The target is the sulfur carrier protein ThiS from Capsulimonas.

Target sequence: MKIIVNGDERACDEGATIGSFLEGRNLPSKMVVVEYNGEILRRELYGETSLSEGDVLEIVQMMAGG

Starting antibody Fv, numbered sequentially along each chain: VH: QVQLQESGPGLVKPSQTLSLSCTVSGGSISEKFVLWSWIRQYPGKGLEWIGYIIGKEQTEYNPSLKSRITISQHTSENQFSLKLNSVTVADTAVYYCARWQLEREGGNAIDIWGQGTMVTVSS VL: QSVLTQPPSASGSPGQSVTISCTGTSSNIGRGFYVSWYQHHPGKAPKLIISENSKRPSGVPDRFSGSKSGNTASLTVSGLQAEDEAEYYCSSYDIDYPIVFGGGTKLTVL

In silico complex, binder last:
């Protein structure tokens, strides 16, 4: 299925959660802020929030640096 | 131009709850990817981060204070608040509210500080 | 005390350069997190002078510069002026706290 991440189209597996999507990108949950379809999502909900076709994520790393 | 202003009592008795508000003017508390933060400075000492709120309910607290802190957003007043329970003399400090912009919106740093408000805990 | 270690004081004469260190651990600066620096004149709000290790916000003189290597960040003030007399704080994200500060450095202009 296809979702939008930071303005770009991305493929993800059926049954993926926000948690599993972040794991696949090596992004620990406490190092990011996720806006899920326009709302900041609590970190406790990442593992139980299933992704659907056309979902919109904005993912910001809290400490992006080299 | 965004400005932050702390408000609340300057004197609090031991065992009571310290309550402070921060009013955001020239901008919106609902600005995305902002960590609306509280920091304090002990007399003659350095800064200590207390906690932040982002969005309506995503908070992080300093582990040493976590059991005593509540930070809340009050969208209709364009404010966020700090409650610190069961205060002692050790909580006497200047309290700052602050805007921490994440990389997406700014330099990933605290770009705006309030002027600070002195809170004394004394009998 | 503070998670990030700064010298408690530093001094220099007008026109000299002074460097203030900020040493962390592998849970903060050493993990690659950005460092920011704040200037604090007593009675005023603190002011951001360096973000993202070395970037100067608009209005900050270019005599302020920042760098980072390993666990240590540095703030250098060149061409020292009387108005630079202030307290200086470093800050970083930490995986456990999450936001940490240095203990502050009182810079005196002689």
């Amino acid at each position: 299925m296809k979702i939008i991440v930071n303005g770009d189209e991305r493929a993800c597996d059926e049954g993926a959660t926000i948690g599993s999507f972040l794991e696949g990108r090596n992004l620990p949950s406490k190092m990011v802020v996720v806006e899920y379809n326009g709302e900041i999502l609590r970190r406790e909900l990442y593992g139980e929030t299933s992704l659907s076709e056309g979902d919109v994520l904005e993912i910001v790393q809290m400490m992006a640096g080299g | 131009q965004v400005q932050l202003q702390e408000s609340g009592p300057g004197l609090v008795k031991p065992s009571q709850t310290l309550s402070l508000s921060c009013t955001v003017s020239g901008g919106s508390i609902s600005e995305k990817f902002v960590l609306w933060s509280w920091i304090r400075q002990y007399p003659g000492k350095g800064l200590e981060w207390i906690g932040y709120i982002i969005g309506k309910e995503q908070t992080e607290y300093n582990p040493s204070l976590k059991s005593r802190i509540t930070i809340s957003q009050h969208t209709s007043e364009n404010q966020f608040s700090l409650k610190l329970n069961s205060v002692t003399v050790a909580d006497t400090a200047v309290y700052y509210c602050a805007r921490w912009q994440l990389e997406r919106e700014g330099g990933n740093a605290i770009d705006i500080w309030g002027q600070g408000t002195m809170v004394t805990v004394s009998s | 005390q503070s998670v990030l270690t700064q010298p408690p004081s530093a001094s220099g004469s007008p026109g000299q350069s002074v460097t203030i260190s900020c040493t962390g651990t592998s849970s903060n600066i050493g993990r690659g997190f950005y460092v920011s620096w704040y200037q604090h004149h007593p009675g005023k709000a603190p002011k951001l002078i360096i973000s993202e290790n070395s970037k100067r916000p608009s209005g900050v003189p270019d005599r302020f510069s920042g760098s980072k290597s390993g666990n240590t960040a540095s703030l250098t003030v060149s061409g020292l002026q009387a108005e630079d007399e202030a307290e200086y704080y470093c800050s970083s994200y930490d995986i456990d706290y999450p936001i940490v500060f240095g203990g502050g450095t009182k810079l005196t202009v002689l």

Every structure and binding outcome here comes from computation rather than experiment.

The heavy Gln58Leu + light Tyr93Leu candidate is predicted to gain strength over the starting design and becomes the parent. Heavy 58 trades a hydrogen bond to the backbone of target Arg43 for broader packing against target Ile40, Arg42 and Arg43. Leucine plausibly suits Ile40 and the arginines' nonpolar stems. Light 93 gives up its bond to the backbone of target Lys30 and shifts from target Met62 and Met63 to Met63 and Ala64.

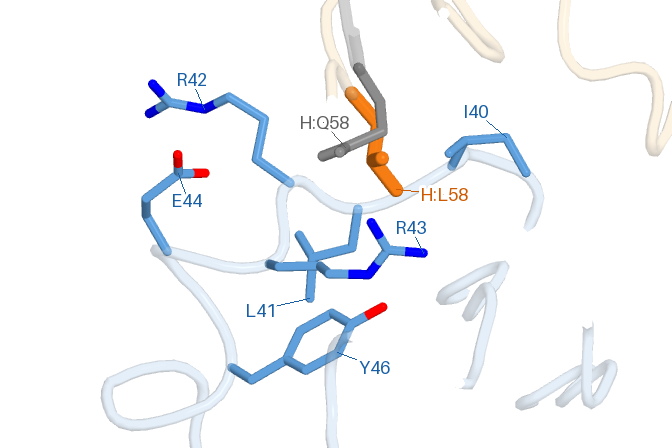
Heavy Gln58Leu beside target Ile40 to Glu44 and Tyr46, with the old side chain gray, the new one orange and target residues blue. Only one of the repeated predictions is pictured each time, with dashes for its possible hydrogen bonds; the description keeps to bonds found in a majority of the models.

Following heavy Glu57Asp + Glu103Tyr, the binder is expected to bind more tightly, and both substitutions carry forward. The shorter acid keeps the salt bridge to target Arg42, and the tyrosine meets target Val60 as the glutamate did. Heavy Ile54 loses target Val33. These contacts do not explain the gain.

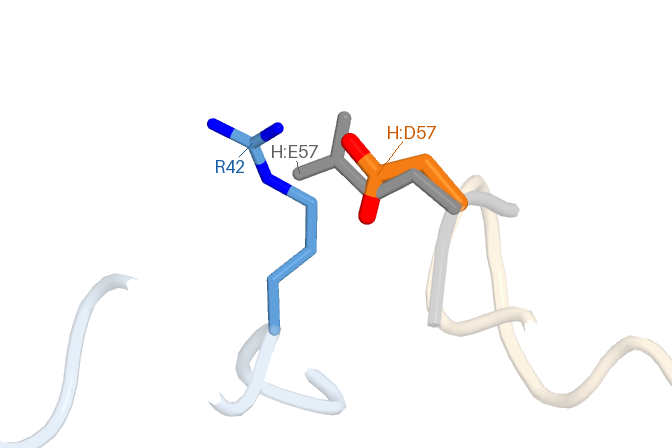
Heavy Glu57Asp with target Arg42.

After heavy Ile29Val + Ile54Val, the binder is predicted to bind about as before, and the parent stands. Heavy 29 has no lasting target contact with either residue, and valine at heavy 54 still reaches target Ile40.

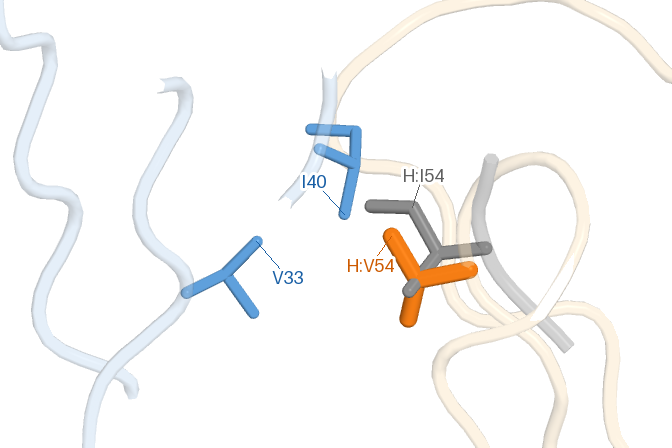
Heavy Ile54Val with target Val33 and Ile40.

For heavy Leu35Asp + Leu58Ser + light Phe33Ser, predicted binding deteriorates sharply, and no reliable complex emerges. In the parent, heavy Leu35 grazes target Met62, heavy Leu58 covers target Ile40, Arg42 and Arg43, and light Phe33 meets target Met31 and Met63. Making all three small and polar probably removes too much hydrophobic surface.

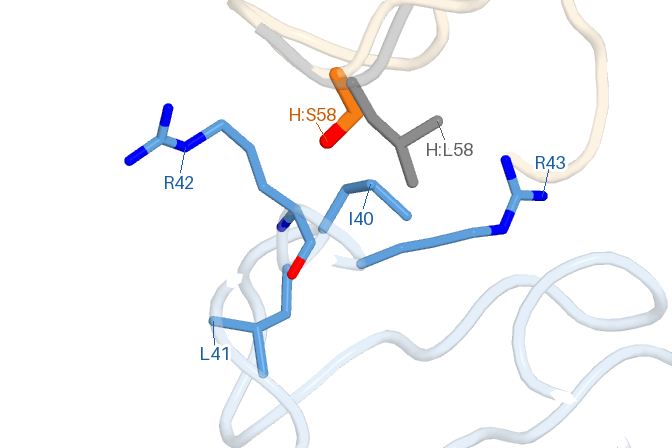
Heavy Leu58Ser, laid onto the parent's pose, with target Ile40 to Arg43.

With heavy Asn108Ser + light Tyr34Gln + Pro57Ala, the binder is predicted to bind more strongly, giving a new parent. Heavy Ser108 keeps asparagine's hydrogen bond to the backbone of target Met62 and adds main-chain pairing and packing there. Light Gln34 loses the ring's packing but still bonds to the backbone of target Ala64, while light 57 stays off the target. Heavy Arg104 also regains a salt bridge to target Glu58. The closer fit at Met62 may help, though no substitution is isolated.

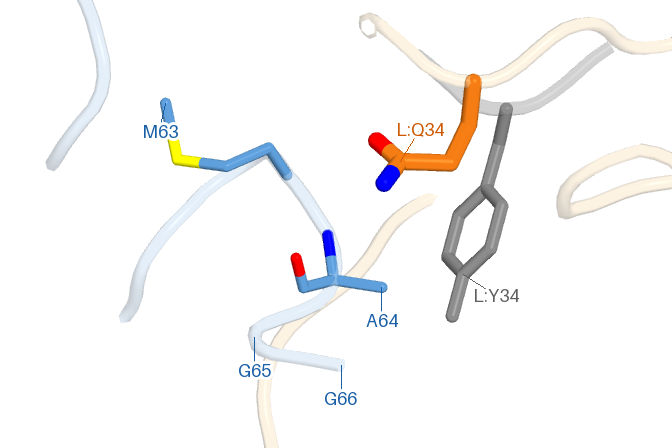
Light Tyr34Gln with target Met63 to Gly66.

The heavy Leu58Asp + light Gln34Tyr candidate loses much of the parent's predicted strength. Aspartate bonds to the backbone of target Arg43 but leaves target Ile40, and the salt bridge from heavy Glu60 to that arginine disappears. Light Tyr34 rests against target Ala64 without glutamine's hydrogen bond.

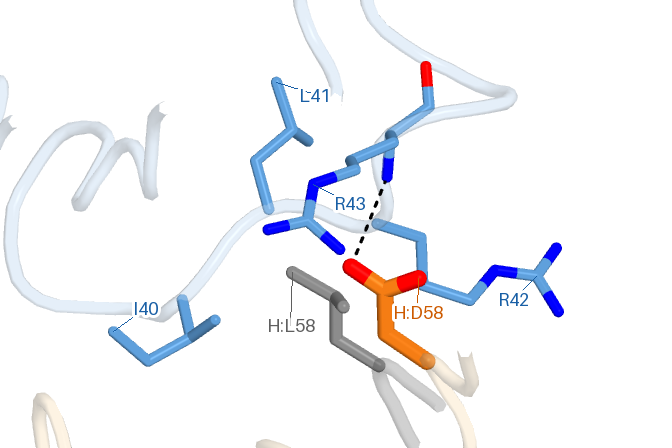
Heavy Leu58Asp with target Ile40 to Arg43.

Following heavy Leu102Gly + Ser108Thr, the binder is expected to bind far less tightly, with no dependable pose. Glycine removes a side chain that spans target Val33, Val60 and Met62, and threonine's extra methyl may crowd the backbone pairing with Met62. Either could be responsible.

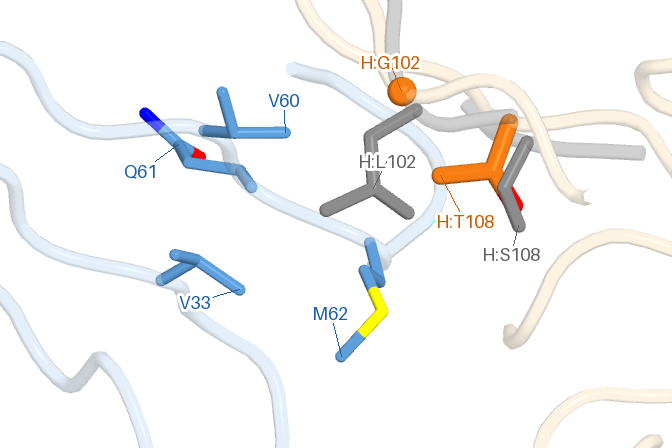
Heavy Leu102Gly + Ser108Thr with target Val33 and Val60 to Met62.

After heavy Leu58Asn + light Gln34Tyr, the binder is predicted to bind more loosely. Asparagine bonds to the backbone of target Leu41 but loses packing with Ile40 and Arg43, while light Tyr34 bonds to the backbone of target Gly66 instead of Ala64. Only heavy 58 differs from the aspartate candidate, which fares worse, so negative charge seems unhelpful here despite the nearby arginines.

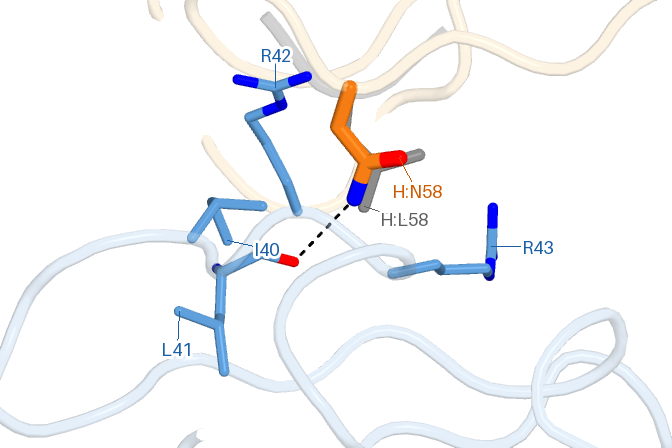
Heavy Leu58Asn with target Ile40 to Arg43.

For heavy Glu60Lys + Trp100Leu + light Leu93Gln, modelled binding deteriorates severely and the placement becomes uncertain. Lysine puts a positive charge where glutamate paired with target Arg43. The other substitutions shrink or make polar the side chains around target Met62 and Met63, so both repulsion and lost packing are plausible causes.

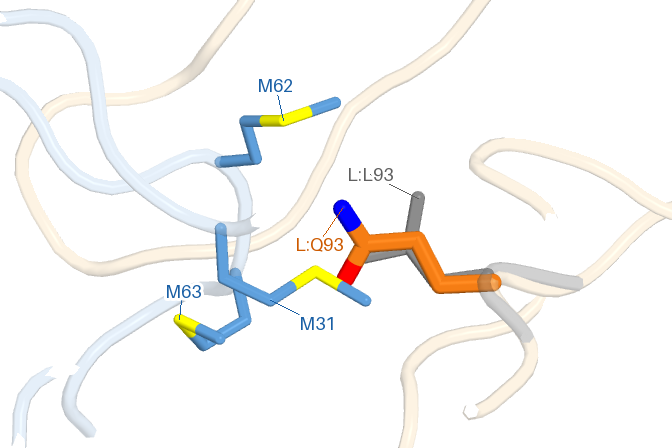
Light Leu93Gln, laid onto the parent's pose, with target Met31, Met62 and Met63.

With heavy Tyr52Arg + Gly107Val, the binder is predicted to bind much less strongly. Arginine loses tyrosine's hydrogen bond to target Arg43 and only brushes target Met62. Heavy 107 no longer pairs with the backbone of target Gln61 and Met63, and heavy Ser108 loses its main-chain bond too. A side chain at heavy 107 may obstruct this close approach.

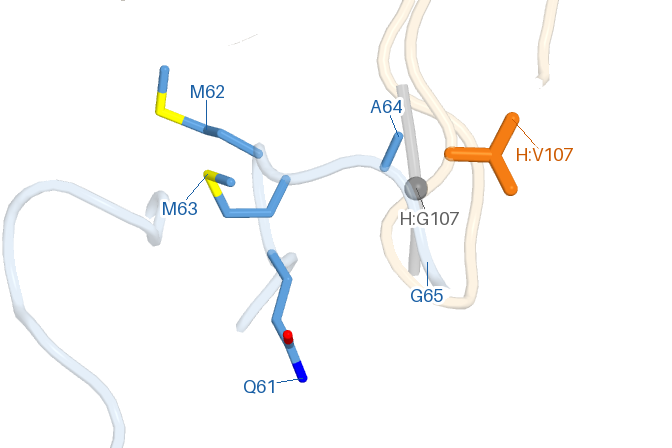
Heavy Gly107Val with target Gln61 to Gly65.

The heavy Phe33Leu + Tyr103Met + light Leu93Arg candidate falls far below the parent in predicted strength. Heavy Phe33 spans target Val33, Glu35, Ile40, Glu58 and Val60, whereas leucine retains only Val60. Heavy 103 remains peripheral. Light Arg93 exchanges target Met62 for Met31, and heavy Gly107 loses its backbone pairing, suggesting a wider disturbance.

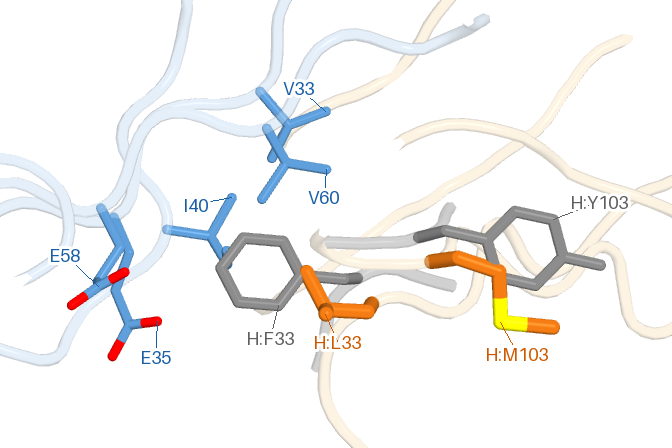
Heavy Phe33Leu + Tyr103Met with target Val33, Glu35, Ile40, Glu58 and Val60.

Following heavy Phe33Leu + Leu35Phe, the binder is expected to bind less tightly. Heavy Phe35 keeps target Met62 and adds target Val33, but heavy Leu33 only skims target Val60. The relocated ring apparently cannot replace the broad coverage from heavy 33.

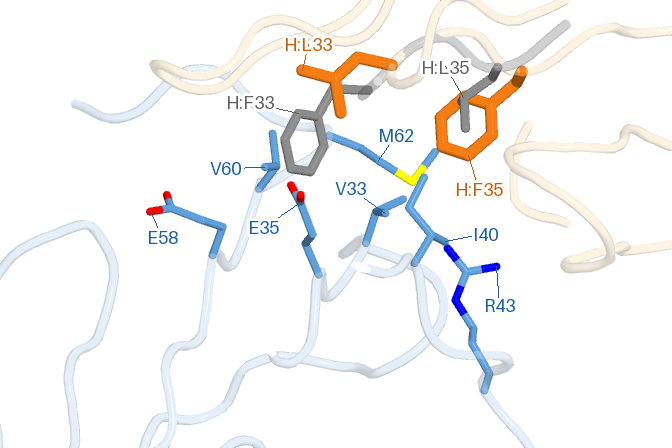
Heavy Phe33Leu + Leu35Phe with target Val33, Glu35, Ile40, Arg43, Glu58, Val60 and Met62.

After heavy Leu35Phe + Leu58Arg, the binder is expected to bind more loosely. Heavy Phe35 again reaches target Val33. Arginine preserves leucine's packing and bonds to target Tyr46 and the Val32 backbone, but brings like charge near target Arg43, which loses its bond to heavy Tyr52. Repulsion may outweigh the additions, though the phenylalanine could also contribute.

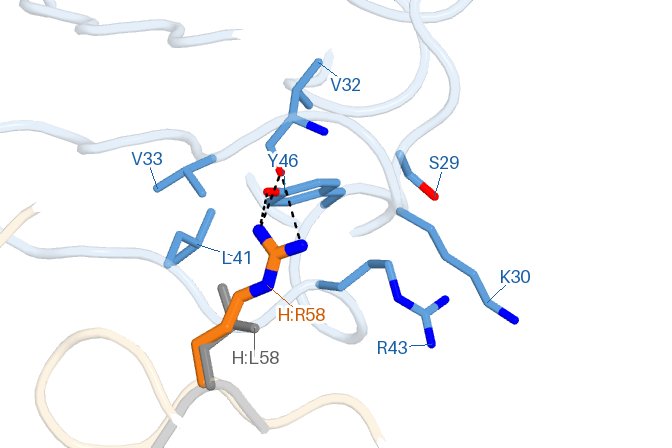
Heavy Leu58Arg with target Ser29, Lys30, Val32, Val33, Leu41, Arg43 and Tyr46.

For heavy Leu58Gln + Tyr103Glu + Ser108Asn, computed binding deteriorates greatly. All three restore starting residues. Glutamine recovers its bond to the backbone of target Arg43 but abandons Ile40 and Arg42, and glutamate hardly meets the target. Asparagine keeps only its side-chain bond to target Met62, and heavy Gly107 comes unpaired. The result supports the earlier substitutions as a group.

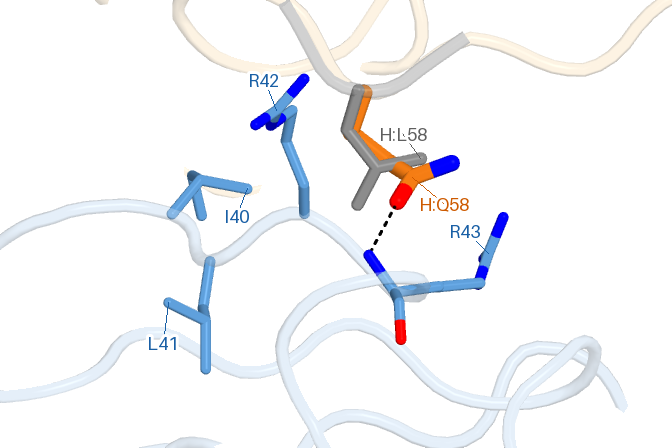
Heavy Leu58Gln with target Ile40 to Arg43.

With heavy Phe33Trp + Tyr103Met, the binder is predicted to bind about as strongly, so the parent stays. Tryptophan covers the same target residues as phenylalanine, and methionine, like tyrosine, just grazes target Val60 and Gln61. This suggests that the earlier loss involving heavy Tyr103Met came from its companion substitutions.

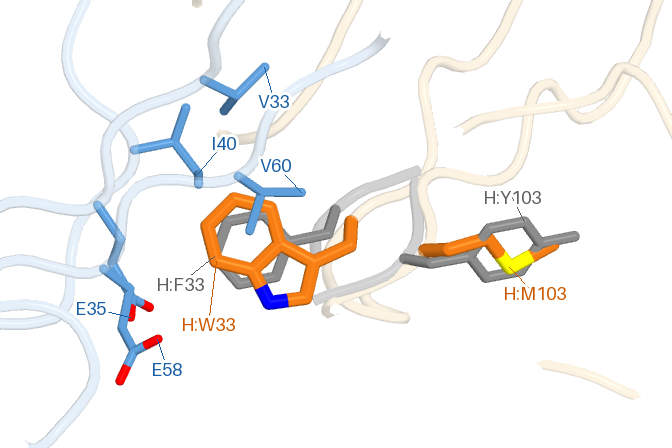
Heavy Phe33Trp + Tyr103Met with target Val33, Glu35, Ile40, Glu58 and Val60.

The heavy Leu58Ile + Arg104Tyr + Gly107Tyr candidate suffers a large loss of predicted strength. Isoleucine shifts from target Arg43 toward Leu41, and heavy Tyr104 replaces the salt bridge to target Glu58 with a hydrogen bond and packing. Heavy Tyr107 forfeits the backbone pairing, as valine did, making it the likeliest cause, though it is not tested alone.

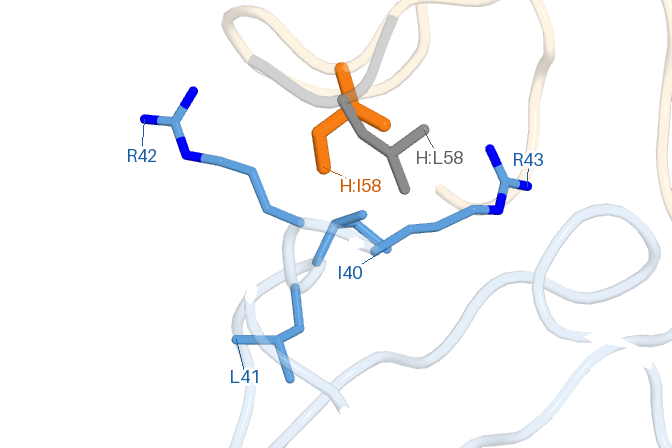
Heavy Leu58Ile with target Ile40 to Arg43.

Following heavy Arg104Gly + light Phe33Met, the binder is expected to bind about as tightly, and the parent is kept. Glycine gives up the salt bridge to target Glu58, which therefore looks dispensable. Methionine maintains a nonpolar contact, with target Met63 instead of Met31.

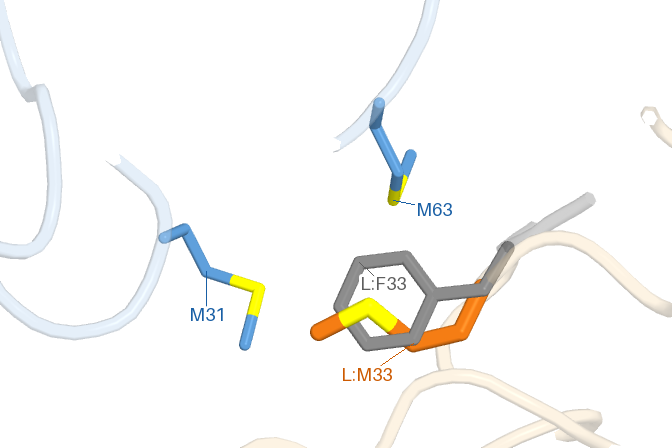
Light Phe33Met with target Met31 and Met63.

The best design carries heavy Glu57Asp + Gln58Leu + Glu103Tyr + Asn108Ser and light Tyr34Gln + Pro57Ala + Tyr93Leu. It is predicted to bind far better than the start, with a confidently modelled interface.

Final sequence: VH: QVQLQESGPGLVKPSQTLSLSCTVSGGSISEKFVLWSWIRQYPGKGLEWIGYIIGKDLTEYNPSLKSRITISQHTSENQFSLKLNSVTVADTAVYYCARWQLYREGGSAIDIWGQGTMVTVSS VL: QSVLTQPPSASGSPGQSVTISCTGTSSNIGRGFQVSWYQHHPGKAPKLIISENSKRASGVPDRFSGSKSGNTASLTVSGLQAEDEAEYYCSSLDIDYPIVFGGGTKLTVL

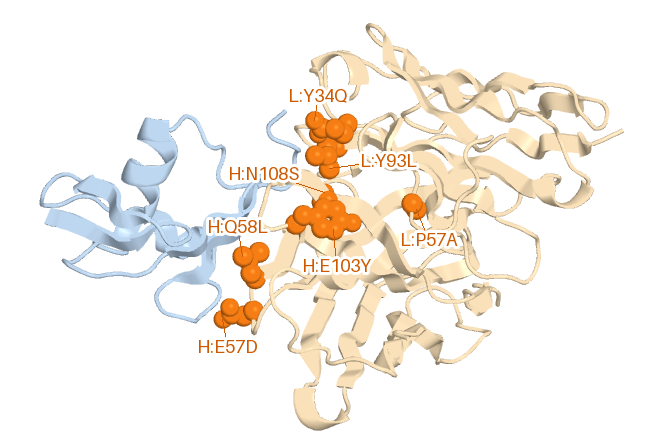
The final complex, with the target pale blue, the binder pale orange and side chains that differ from the start as orange spheres.

The predictions favor hydrophobic coverage of target Val33, Ile40, Val60 and Met62, supplied by an aromatic at heavy 33 together with heavy Leu35, Tyr52, Trp100 and Leu102, and continued to target Met63 by light Leu93. They favor close backbone pairing along target Gln61 to Met63 through heavy Gly107 and Ser108, with light Gln34 bonding to target Ala64. At target Arg42 and Arg43, the preferred arrangement is leucine at heavy 58 between acids at heavy 57 and 60. Heavy 54, 103 and 104 and light 33 tolerate some variation.

Most substitutions are tested in combination, so the warnings are inferences. The predictions disfavor bulk at heavy 107, smaller side chains at heavy 33 or 102, polar or charged residues at heavy 58 or light 93, and positive charge near target Arg43.